The target is a helix-turn-helix domain protein from Spirochaetota, and the sequence shown may be one domain of a longer protein. Proteins with this fold commonly bind DNA.

Target sequence: MNRIVHEQSRLKILVHLSAAEAVSFPELKEALGMTAGNLSIQLKTLEENGYIESEKSFVDNKPRTNLRITEAGRDALVEYLEEMEALLASLKKGNGGRS

The binder is an antibody Fv, a heavy-chain variable domain (H:) paired with a light-chain variable domain (L:). Residues are numbered sequentially along each chain as shown, not by an antibody scheme. Residues without a prefix belong to the target.

Starting design: VH: EVQLVQSGAEVKKPGASVKVSCKASGYTSTFYKMYWVRQAPGQGLEWIGEILVISGRTNFNEKFKSRATLTVDTSTSTAYLELSSLRSEDTAVYYCARGAYFAYWGQGTLVTVSS VL: DIQMTQSPSSLSASVGDRVTITCKASQNVYKYVAWFQQKPGKAPKGLIYSANKLQSGVPSRFSGSGSGTDFTLTISSLQPEDFATYYCQQHLSSPRTFGQGTKVEIK

This is the structural model for those sequences.
Amino acid sequence: MNRIVHEQSRLKILVHLSAAEAVSFPELKEALGMTAGNLSIQLKTLEENGYIESEKSFVDNKPRTNLRITEAGRDALVEYLEEMEALLASLKKGNGGRS
Amino acid sequence: EVQLVQSGAEVKKPGASVKVSCKASGYTSTFYKMYWVRQAPGQGLEWIGEILVISGRTNFNEKFKSRATLTVDTSTSTAYLELSSLRSEDTAVYYCARGAYFAYWGQGTLVTVSS
Amino acid sequence: DIQMTQSPSSLSASVGDRVTITCKASQNVYKYVAWFQQKPGKAPKGLIYSANKLQSGVPSRFSGSGSGTDFTLTISSLQPEDFATYYCQQHLSSPRTFGQGTKVEIK
Repeated sequence: MNRIVHEQSRLKILVHLSAAEAVSFPELKEALGMTAGNLSIQLKTLEENGYIESEKSFVDNKPRTNLRITEAGRDALVEYLEEMEALLASLKKGNGGRS
Repeated sequence: EVQLVQSGAEVKKPGASVKVSCKASGYTSTFYKMYWVRQAPGQGLEWIGEILVISGRTNFNEKFKSRATLTVDTSTSTAYLELSSLRSEDTAVYYCARGAYFAYWGQGTLVTVSS
Repeated sequence: DIQMTQSPSSLSASVGDRVTITCKASQNVYKYVAWFQQKPGKAPKGLIYSANKLQSGVPSRFSGSGSGTDFTLTISSLQPEDFATYYCQQHLSSPRTFGQGTKVEIK
């Protein structure tokens, strides 16, 4: 299980970015209900792993950071979800759901 | 186990379109991606693009972006690649692939473009 | 686009030999390289992903290593069924790109 993806805040970030195109930092912060400090830390961890990339742009002469999921980030999310589905399938075998 | 079964071989004239189907079985989740890859005779592998099933969002190799369309019919678990304005250099085996890291591959569909 | 360059283009080896195939990315791809095996007339088969992770059902004689720009696939003891063409692929960014392939022939 991918520990970078499994963390609750980072998982939510990856899911949101996989459903959207590029998203600004303020939009992502508001959508996920995170503090700016926590969001910044989680985004840096994701970027260090190559799961997201950032782009600088300007809106009304002010810098904006736009965030986008990479293909590695999308692949990691899909792998995580498939592992969760497999885990859920083992629970369907009832008590002791061991293969 | 995921199985991917593709539609049969096709012969097309230049300028026509082709639509290749890829039916998935043994997997019912909406979280997966479907990838499309082709291989011209005697040549290597070339990524065409991919579609995320849950959103319908696509991502293409720019080489194909103007001519390729990817769709999914979730009710039948079937993905489609449509390639238009065919040329002789589009002659290839077309593969669908699914799962993280291209884990499962279809058997391939030969598309031959000749006048 | 990130170019993936394989070497060698082909090789011949005997059953039991250790075989190493290399793949060089034109820029940093972290660990995000996969390896595929393809036999004539067949679809590719996944072997390795994220540089060193073995796909399910793949024999343990296959291994991968590397990070950044330089990656290797190793077959520790070549078997007759390992005659095939091998491809690396970067899976960091779009477009996903494959190496040109390495044909492994058994002598």

The site is mostly helical and strongly acidic. E71, D75, E79, E82 and E85 line one stretch, with R74 as a positive charge among them and A72, V78 and L81 offering small nonpolar patches. Beside it lie E47, E48 and N49, the loop residues G50, Y51 and T70, and the strand residues E53 and R68.

The starting antibody meets this surface with both chains. H:K33 pairs with D75, H:R98 with E82, and L:R96 with E71 and D75. H:F31 lies against L81, H:Y101 reaches E79, and L:Y30 and L:Y32 cover the N49 to Y51 stretch.

Every structure here is modelled, and each verdict on binding is a prediction derived from a score of that modelled interface, not a laboratory measurement. Each design is compared with the working design, the best found up to that point.

Design 1: L:S93N

This mutation in CDR-L3 is predicted to be beneficial, and it enters the working design. L:S93 sits at the edge of contact with E71. L:N93 reaches further: its side chain hydrogen-bonds to E53 and to the backbone of E71, and it lies against T70. The likely reason is that the longer, polar amide can satisfy polar groups that serine does not reach. On the heavy chain, H:F31 also gains contact with E85, and H:R57 with R74.

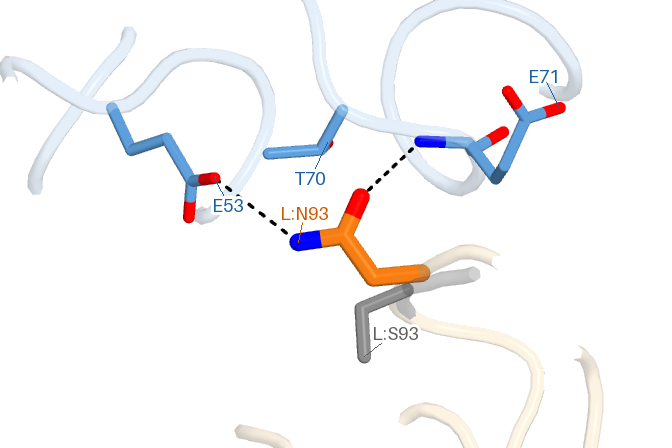
L:S93N beside E53, T70 and E71, with the old side chain in gray, the new one in orange and target residues in blue. Here and below, any dashes link polar atoms that lie close in one sampled model; a bond that most other predictions lack is treated as absent in the text.

Design 2: H:L52W

Placing tryptophan in CDR-H2 is predicted to be strongly deleterious, so the working design keeps H:L52. That leucine makes only marginal contact with V78. With H:W52 the model settles on no reliable placement, so there are no new contacts to read. One plausible reason is size: the bulky indole may not fit where leucine does.

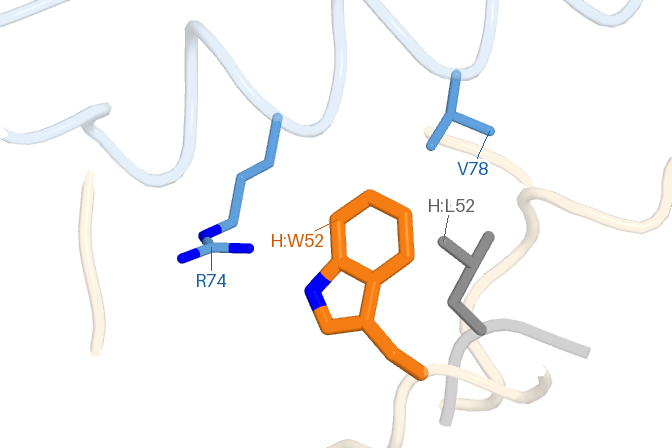
H:L52W, shown with R74 and V78.

Design 3: L:Y30W

The modelled interaction becomes much weaker with this CDR-L1 mutation, and L:Y30 stays. The local contacts do not show why. L:W30 still covers N49 and G50, and even adds a hydrogen bond to the backbone of E48. The losses lie elsewhere: H:Y101 gives up its hydrogen bond to E79, L:N93 its bond to the backbone of E71, and H:R57 its contact with R74. H:Y27 meanwhile gains contacts around E85, A86 and A89. The larger ring may shift how the antibody sits, improving one corner at the expense of others.

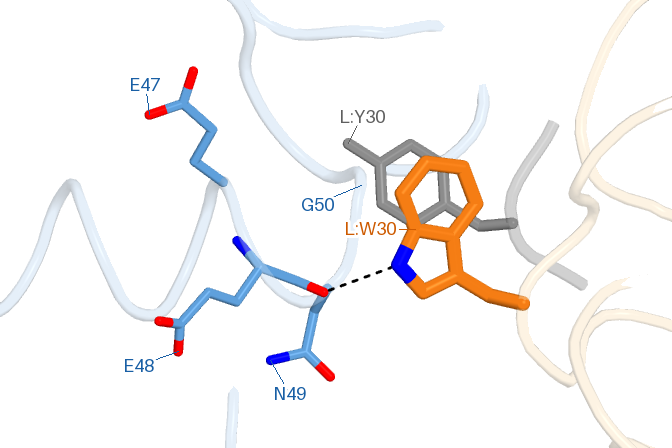
L:Y30W over E47, E48, N49 and G50.

Design 4: H:K33E, H:L52I and L:Y32H

Together these three mutations score above the working design and are carried forward. H:K33 has salt bridges to E71 and D75, and the glutamate gives them up, resting against V78 instead. H:I52 now touches R74, where H:L52 only grazed V78. L:H32 keeps the side-chain hydrogen bond to the backbone of N49 and the contact with A72, and also lies against Y51.

Around them, H:R57 gains hydrogen bonds to the backbones of S18 and A20 while losing its contact with R74. H:A100 gains contact with V78, and L:N93 loses its bond to the backbone of E71. Losing two salt bridges on an acidic surface would not suggest a gain, and the contacts do not settle which mutation is responsible.

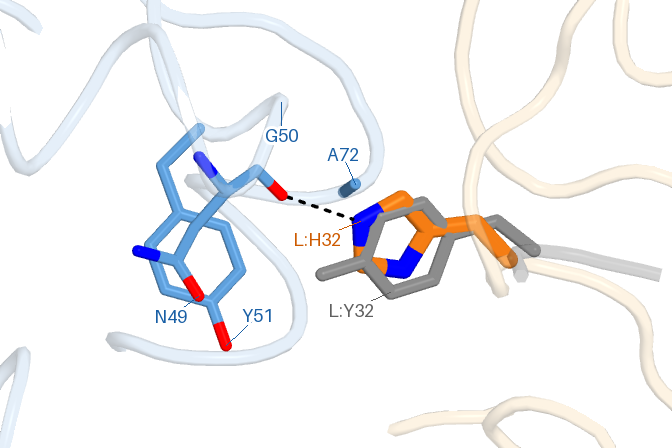
L:Y32H, one of the three mutations, near N49, G50, Y51 and A72.

Design 5: H:Y32H, H:R57E and L:Y30F

This trio is expected to hurt, and none of it is kept. H:Y32 lies against V78, L81 and E85 and hydrogen-bonds to E85; H:H32 only grazes V78 and E82. H:R57 hydrogen-bonds to the backbones of S18 and A20, and H:E57 loses both bonds. L:F30 preserves the contacts of L:Y30 with E48, N49 and G50. The visible losses therefore fall on the heavy chain, probably because the smaller histidine covers less surface and the glutamate makes no replacement bonds. The separate effects remain unresolved.

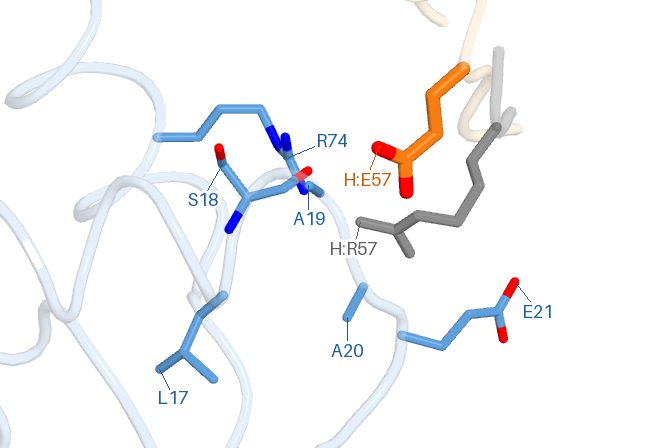
H:R57E, one of the three mutations, near L17, S18, A19, A20, E21 and R74.

Design 6: H:A100K

Lysine at this CDR-H3 position is inferior by the score, and H:A100 remains. The alanine nestles against V78 and E79. The lysine might be expected to pair with a nearby acid, yet it only skirts E79 and E83 and forms no salt bridge. Two light-chain hydrogen bonds also vanish, L:Y49 to E79 and L:H91 to D75. A long, charged side chain probably suits this close contact less well than a small one.

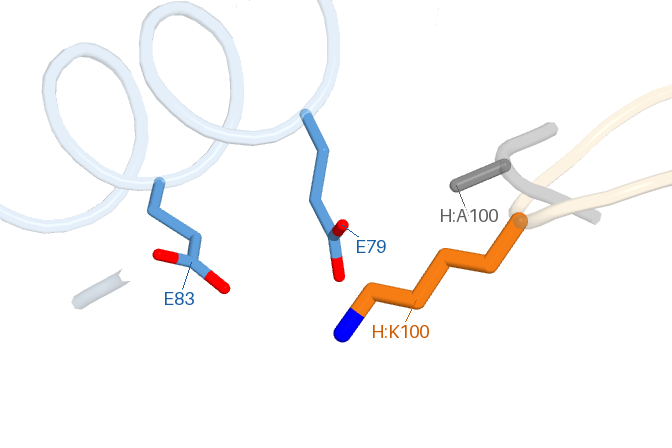
H:A100K near E79 and E83, with the old binder laid onto the new pose.

Design 7: L:H91Y

The modelled interaction gets stronger with this CDR-L3 mutation, which joins the working design. Both residues share a backbone-to-backbone hydrogen bond with A72. The histidine side chain also bonds to D75; the tyrosine loses that bond but lies against A72, and the neighbouring L:L92 gains contact with T70. The larger aromatic ring plausibly covers the small alanine better, enough to outweigh the lost polar contact.

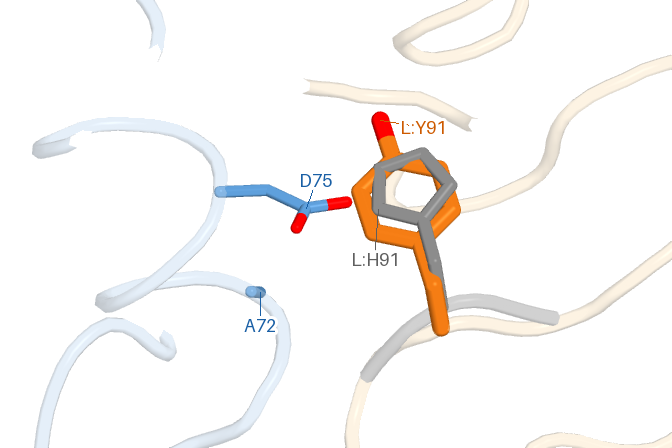
L:H91Y, with A72 and D75.

Design 8: L:Q55H

This CDR-L2 mutation is predicted to be neutral, and the working design is unchanged. Neither glutamine nor histidine makes a steady contact with the target, which fits the lack of effect. H:A100 loses its contact with D75 in this model, with no visible cost.

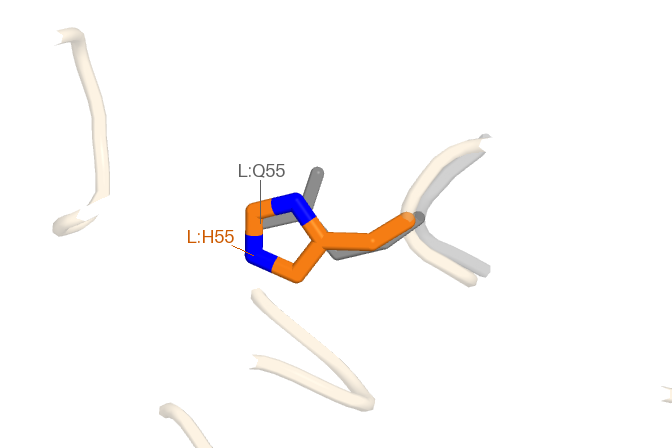
L:Q55H, with no target residue close enough to be drawn.

Design 9: H:T58I

Swapping this CDR-H2 threonine for isoleucine leaves the score about level, and H:T58 is retained. Neither side chain steadily touches the target, so the added greasy surface has nothing there to cover. Elsewhere H:E33 moves out of contact with R74 and away from the like charge of D75, a change that does not register in the outcome.

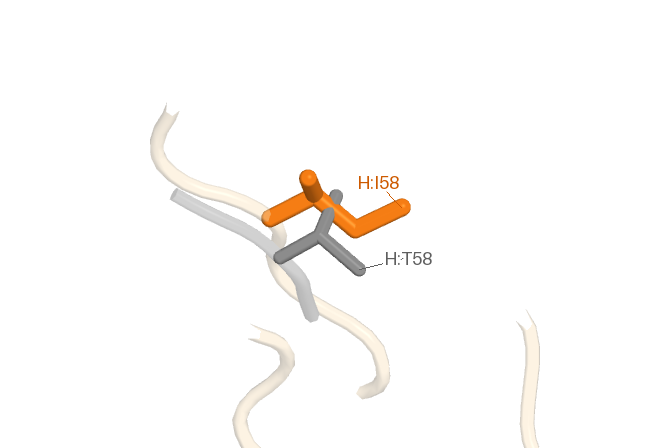
H:T58I, with no target residue close enough to be drawn.

Design 10: H:R57Y

On its own, this mutation scores far below the working design, so H:R57 stays. The arginine side chain hydrogen-bonds to the backbone of A20, though it also sits near the like charge of R74. With H:Y57 the antibody has no dependable modelled placement. The bond to A20 can no longer be counted on, but without a settled pose the contacts cannot explain the size of the drop.

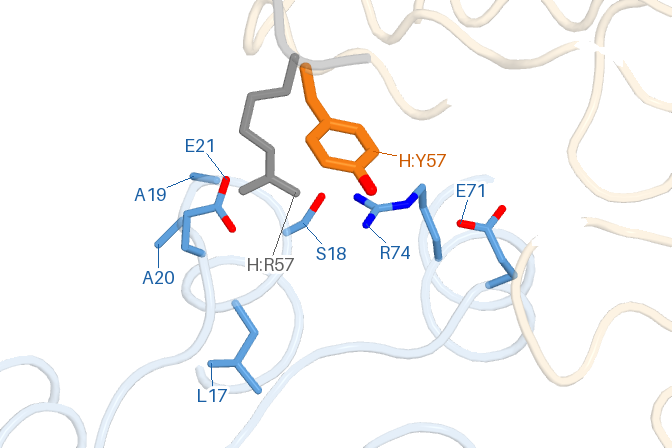
H:R57Y near L17, S18, A19, A20, E21, E71 and R74, laid onto the earlier design's pose.

Design 11: H:R98F, H:G99V and L:R96T

The combination is predicted to be strongly deleterious, and all three original residues are kept. In the working design H:R98 has no steady target contact, and H:G99 only brushes E82. L:R96 does more, lying against E71 and forming salt bridges with E71 and D75. The variant yields no trustworthy pose. Threonine cannot supply the lost positive charge, which may contribute, but the two CDR-H3 mutations could matter as well.

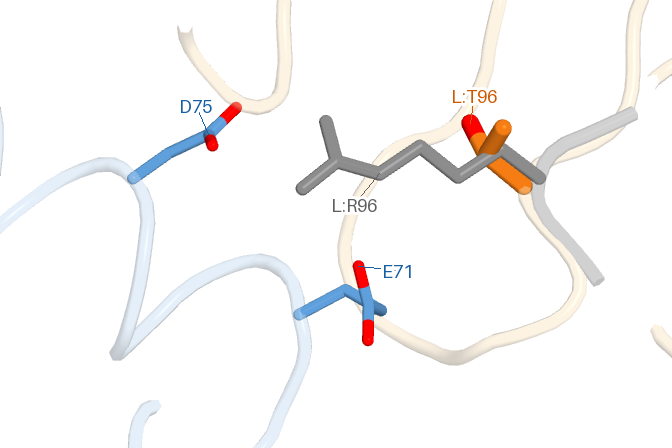
L:R96T, one of the three mutations, near E71 and D75, laid onto the earlier design's pose.

Design 12: H:S55L, H:R57Y and H:A100S

This set comes out about even with the working design and is not adopted. H:S55 barely meets A19, while H:L55 lies against S18 and R74. H:Y57 gives up the arginine's bond to the backbone of A20 but hydrogen-bonds to E71 and R74. H:S100 loses the alanine's snug contacts with D75, V78 and E79.

CDR-H1 rearranges too: H:S29, H:T30 and H:F31 gain contacts with E85 or L81, while H:Y32 loses V78, L81 and E82. Gains and losses appear to balance. Here H:Y57 has a settled pose, unlike when it was tried alone.

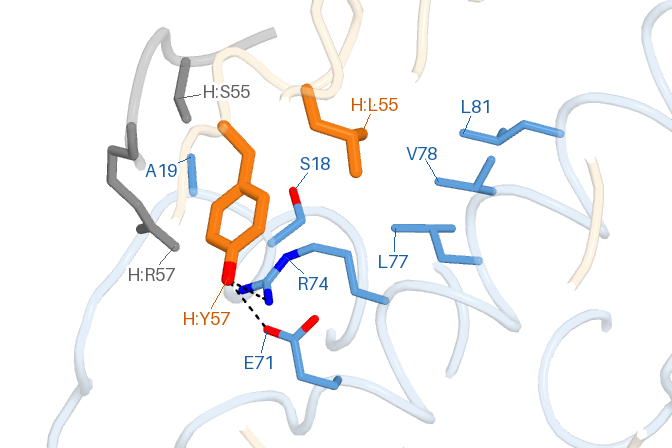
H:R57Y and H:S55L near S18, A19, E71, R74, L77, V78 and L81.

Design 13: H:S55L, H:R57Y and L:N52D

Again the predicted effect is neutral, and the working design stands. H:L55 covers S18 and R74, and H:Y57 hydrogen-bonds to E71 and R74 while also touching A20. L:52 has no steady target contact as asparagine or aspartate. H:F31 again gains L81 as H:Y32 withdraws from V78, L81 and E82. H:L55 accompanies H:Y57 in both neutral sets, so it may compensate for the loss of arginine, though H:S55L has not been tested alone.

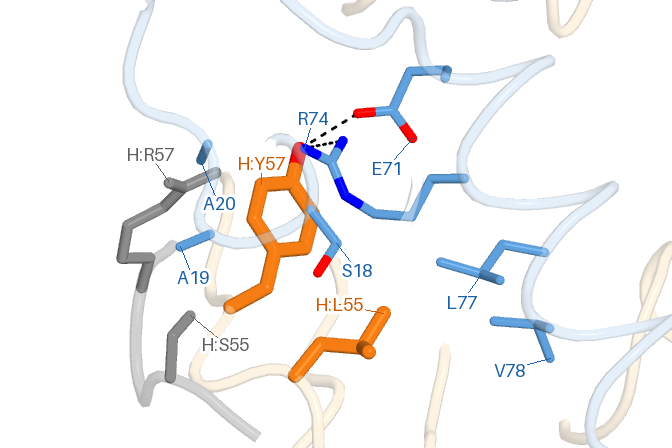
H:R57Y and H:S55L near S18, A19, A20, E71, R74, L77 and V78.

Design 14: H:E33K

Returning this CDR-H1 position to the starting lysine is predicted to be strongly deleterious, so H:E33 stays. The glutamate touches R74 and V78 despite the nearby like charge of D75. The lysine gains a salt bridge with D75, which alone would look favorable. Yet H:I52 loses R74, H:R57 loses its bond to the backbone of A20, and H:A100 loses V78. A second positive charge near R74 may be unwelcome, and one new ion pair does not offset the wider losses.

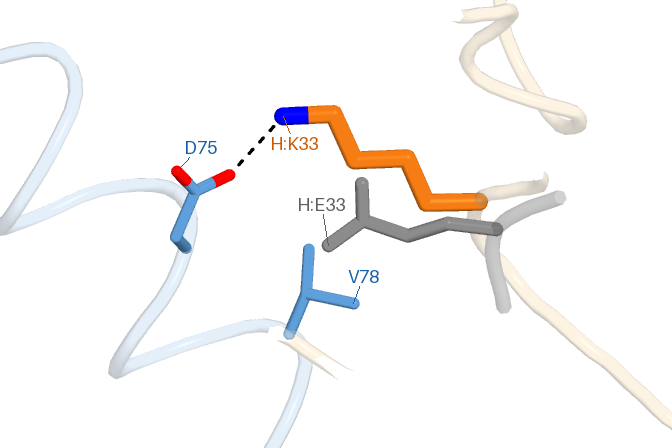
H:E33K near D75 and V78, with the old binder laid onto the new pose.

Design 15: H:S29N, H:Y32E and H:Y101F

The modelled interaction weakens greatly with these three mutations, and none is taken up. H:N29 gains a hydrogen bond to E85. H:Y32, however, covers V78, L81, E82 and E85 and bonds to E85, whereas H:E32 brings a like charge near E82. H:F101 still lies against D75 and E79 but loses the tyrosine's hydrogen bond to E79, along with a backbone bond to D75. Adding negative charge and removing a hydroxyl both seem poorly suited to this acidic surface, but their shares cannot be separated.

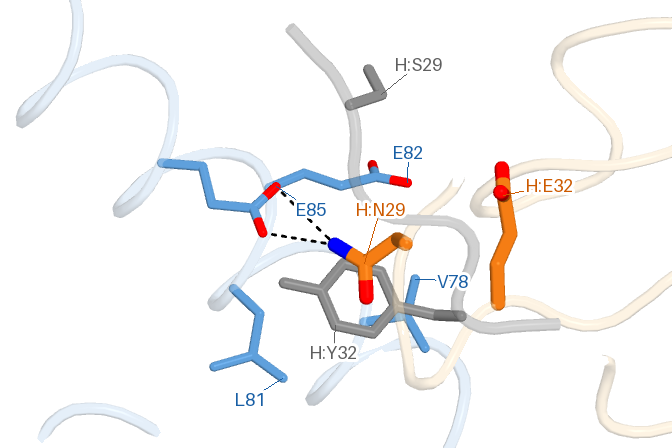
H:Y32E and H:S29N near V78, L81, E82 and E85.

Design 16: H:S55A

Removing this hydroxyl is predicted to be neutral, and H:S55 is kept. Serine just meets A19, and alanine makes similarly slight contact with S18 and A19, so little changes locally. H:E33 again drifts from R74 and D75 without a visible penalty.

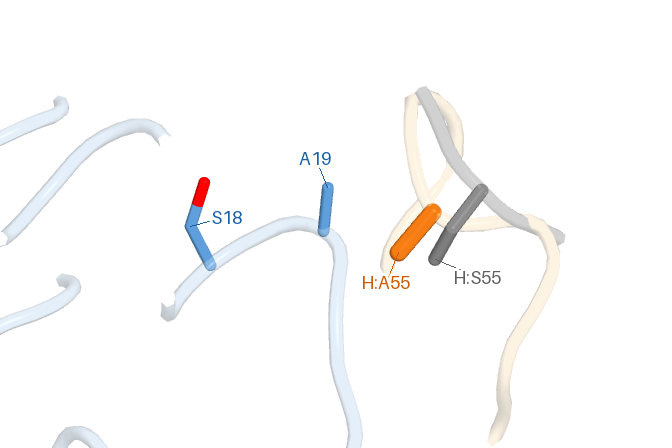
H:S55A beside S18 and A19.

Design 17: L:R96G

Glycine at this CDR-L3 position is expected to hurt, and L:R96 is retained. The arginine's salt bridges with E71 and D75 disappear, as does its contact along E71, and glycine touches nothing steadily. H:A100 also loses V78, and L:N93 loses T70. The simplest reading is that the acidic pair goes without its positive partner.

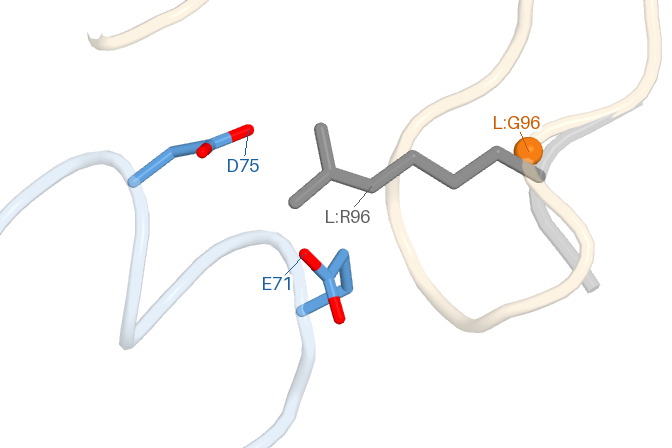
L:R96G, with E71 and D75.

The best design overall is the working design after L:H91Y. It carries L:S93N, H:K33E, H:L52I, L:Y32H and L:H91Y, and is predicted to be far superior to the starting antibody.

Final design: VH: EVQLVQSGAEVKKPGASVKVSCKASGYTSTFYEMYWVRQAPGQGLEWIGEIIVISGRTNFNEKFKSRATLTVDTSTSTAYLELSSLRSEDTAVYYCARGAYFAYWGQGTLVTVSS VL: DIQMTQSPSSLSASVGDRVTITCKASQNVYKHVAWFQQKPGKAPKGLIYSANKLQSGVPSRFSGSGSGTDFTLTISSLQPEDFATYYCQQYLNSPRTFGQGTKVEIK

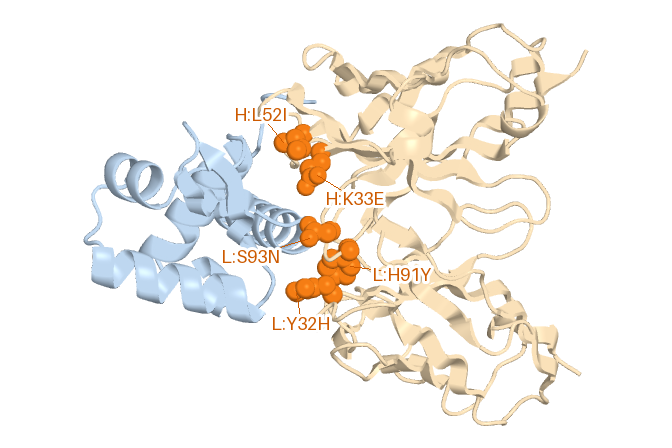
The whole final complex, with the target in pale blue, the binder in pale orange and the side chains that differ from the start as orange spheres.

What this target wants, as far as the predictions go, is a few well-placed contacts rather than positive charge everywhere. L:96 favors arginine, which answers E71 and D75; glycine alone is worse. Positive charge does not help at H:33, where glutamate outscores lysine in the improved design, or at H:100, where small alanine outscores lysine against V78 and E79.

In CDR-L3, the predictions favor asparagine at L:93, for its polar reach to E53 and E71, and tyrosine at L:91, for its cover of A72. L:30 favors tyrosine over tryptophan near N49 and G50. H:52 is a poor place for tryptophan; isoleucine is accepted there, as is histidine at L:32, but both arrived in a combination, so their own value is unknown.

Tyrosine looks worth keeping at H:32 and H:101, where it meets V78, L81 and the acids around them, though their replacements were tested only in groups. Arginine is the safer choice at H:57: tyrosine alone is strongly disfavored, yet tolerated in two sets that include H:L55. Positions H:55, H:58 and L:55 accept the single changes tried with little predicted effect, so they offer freedom more than binding strength. The main things to avoid are oversized side chains in close-fitting places, loss of the arginine at L:96, and any assumption that a new salt bridge must improve the whole interface.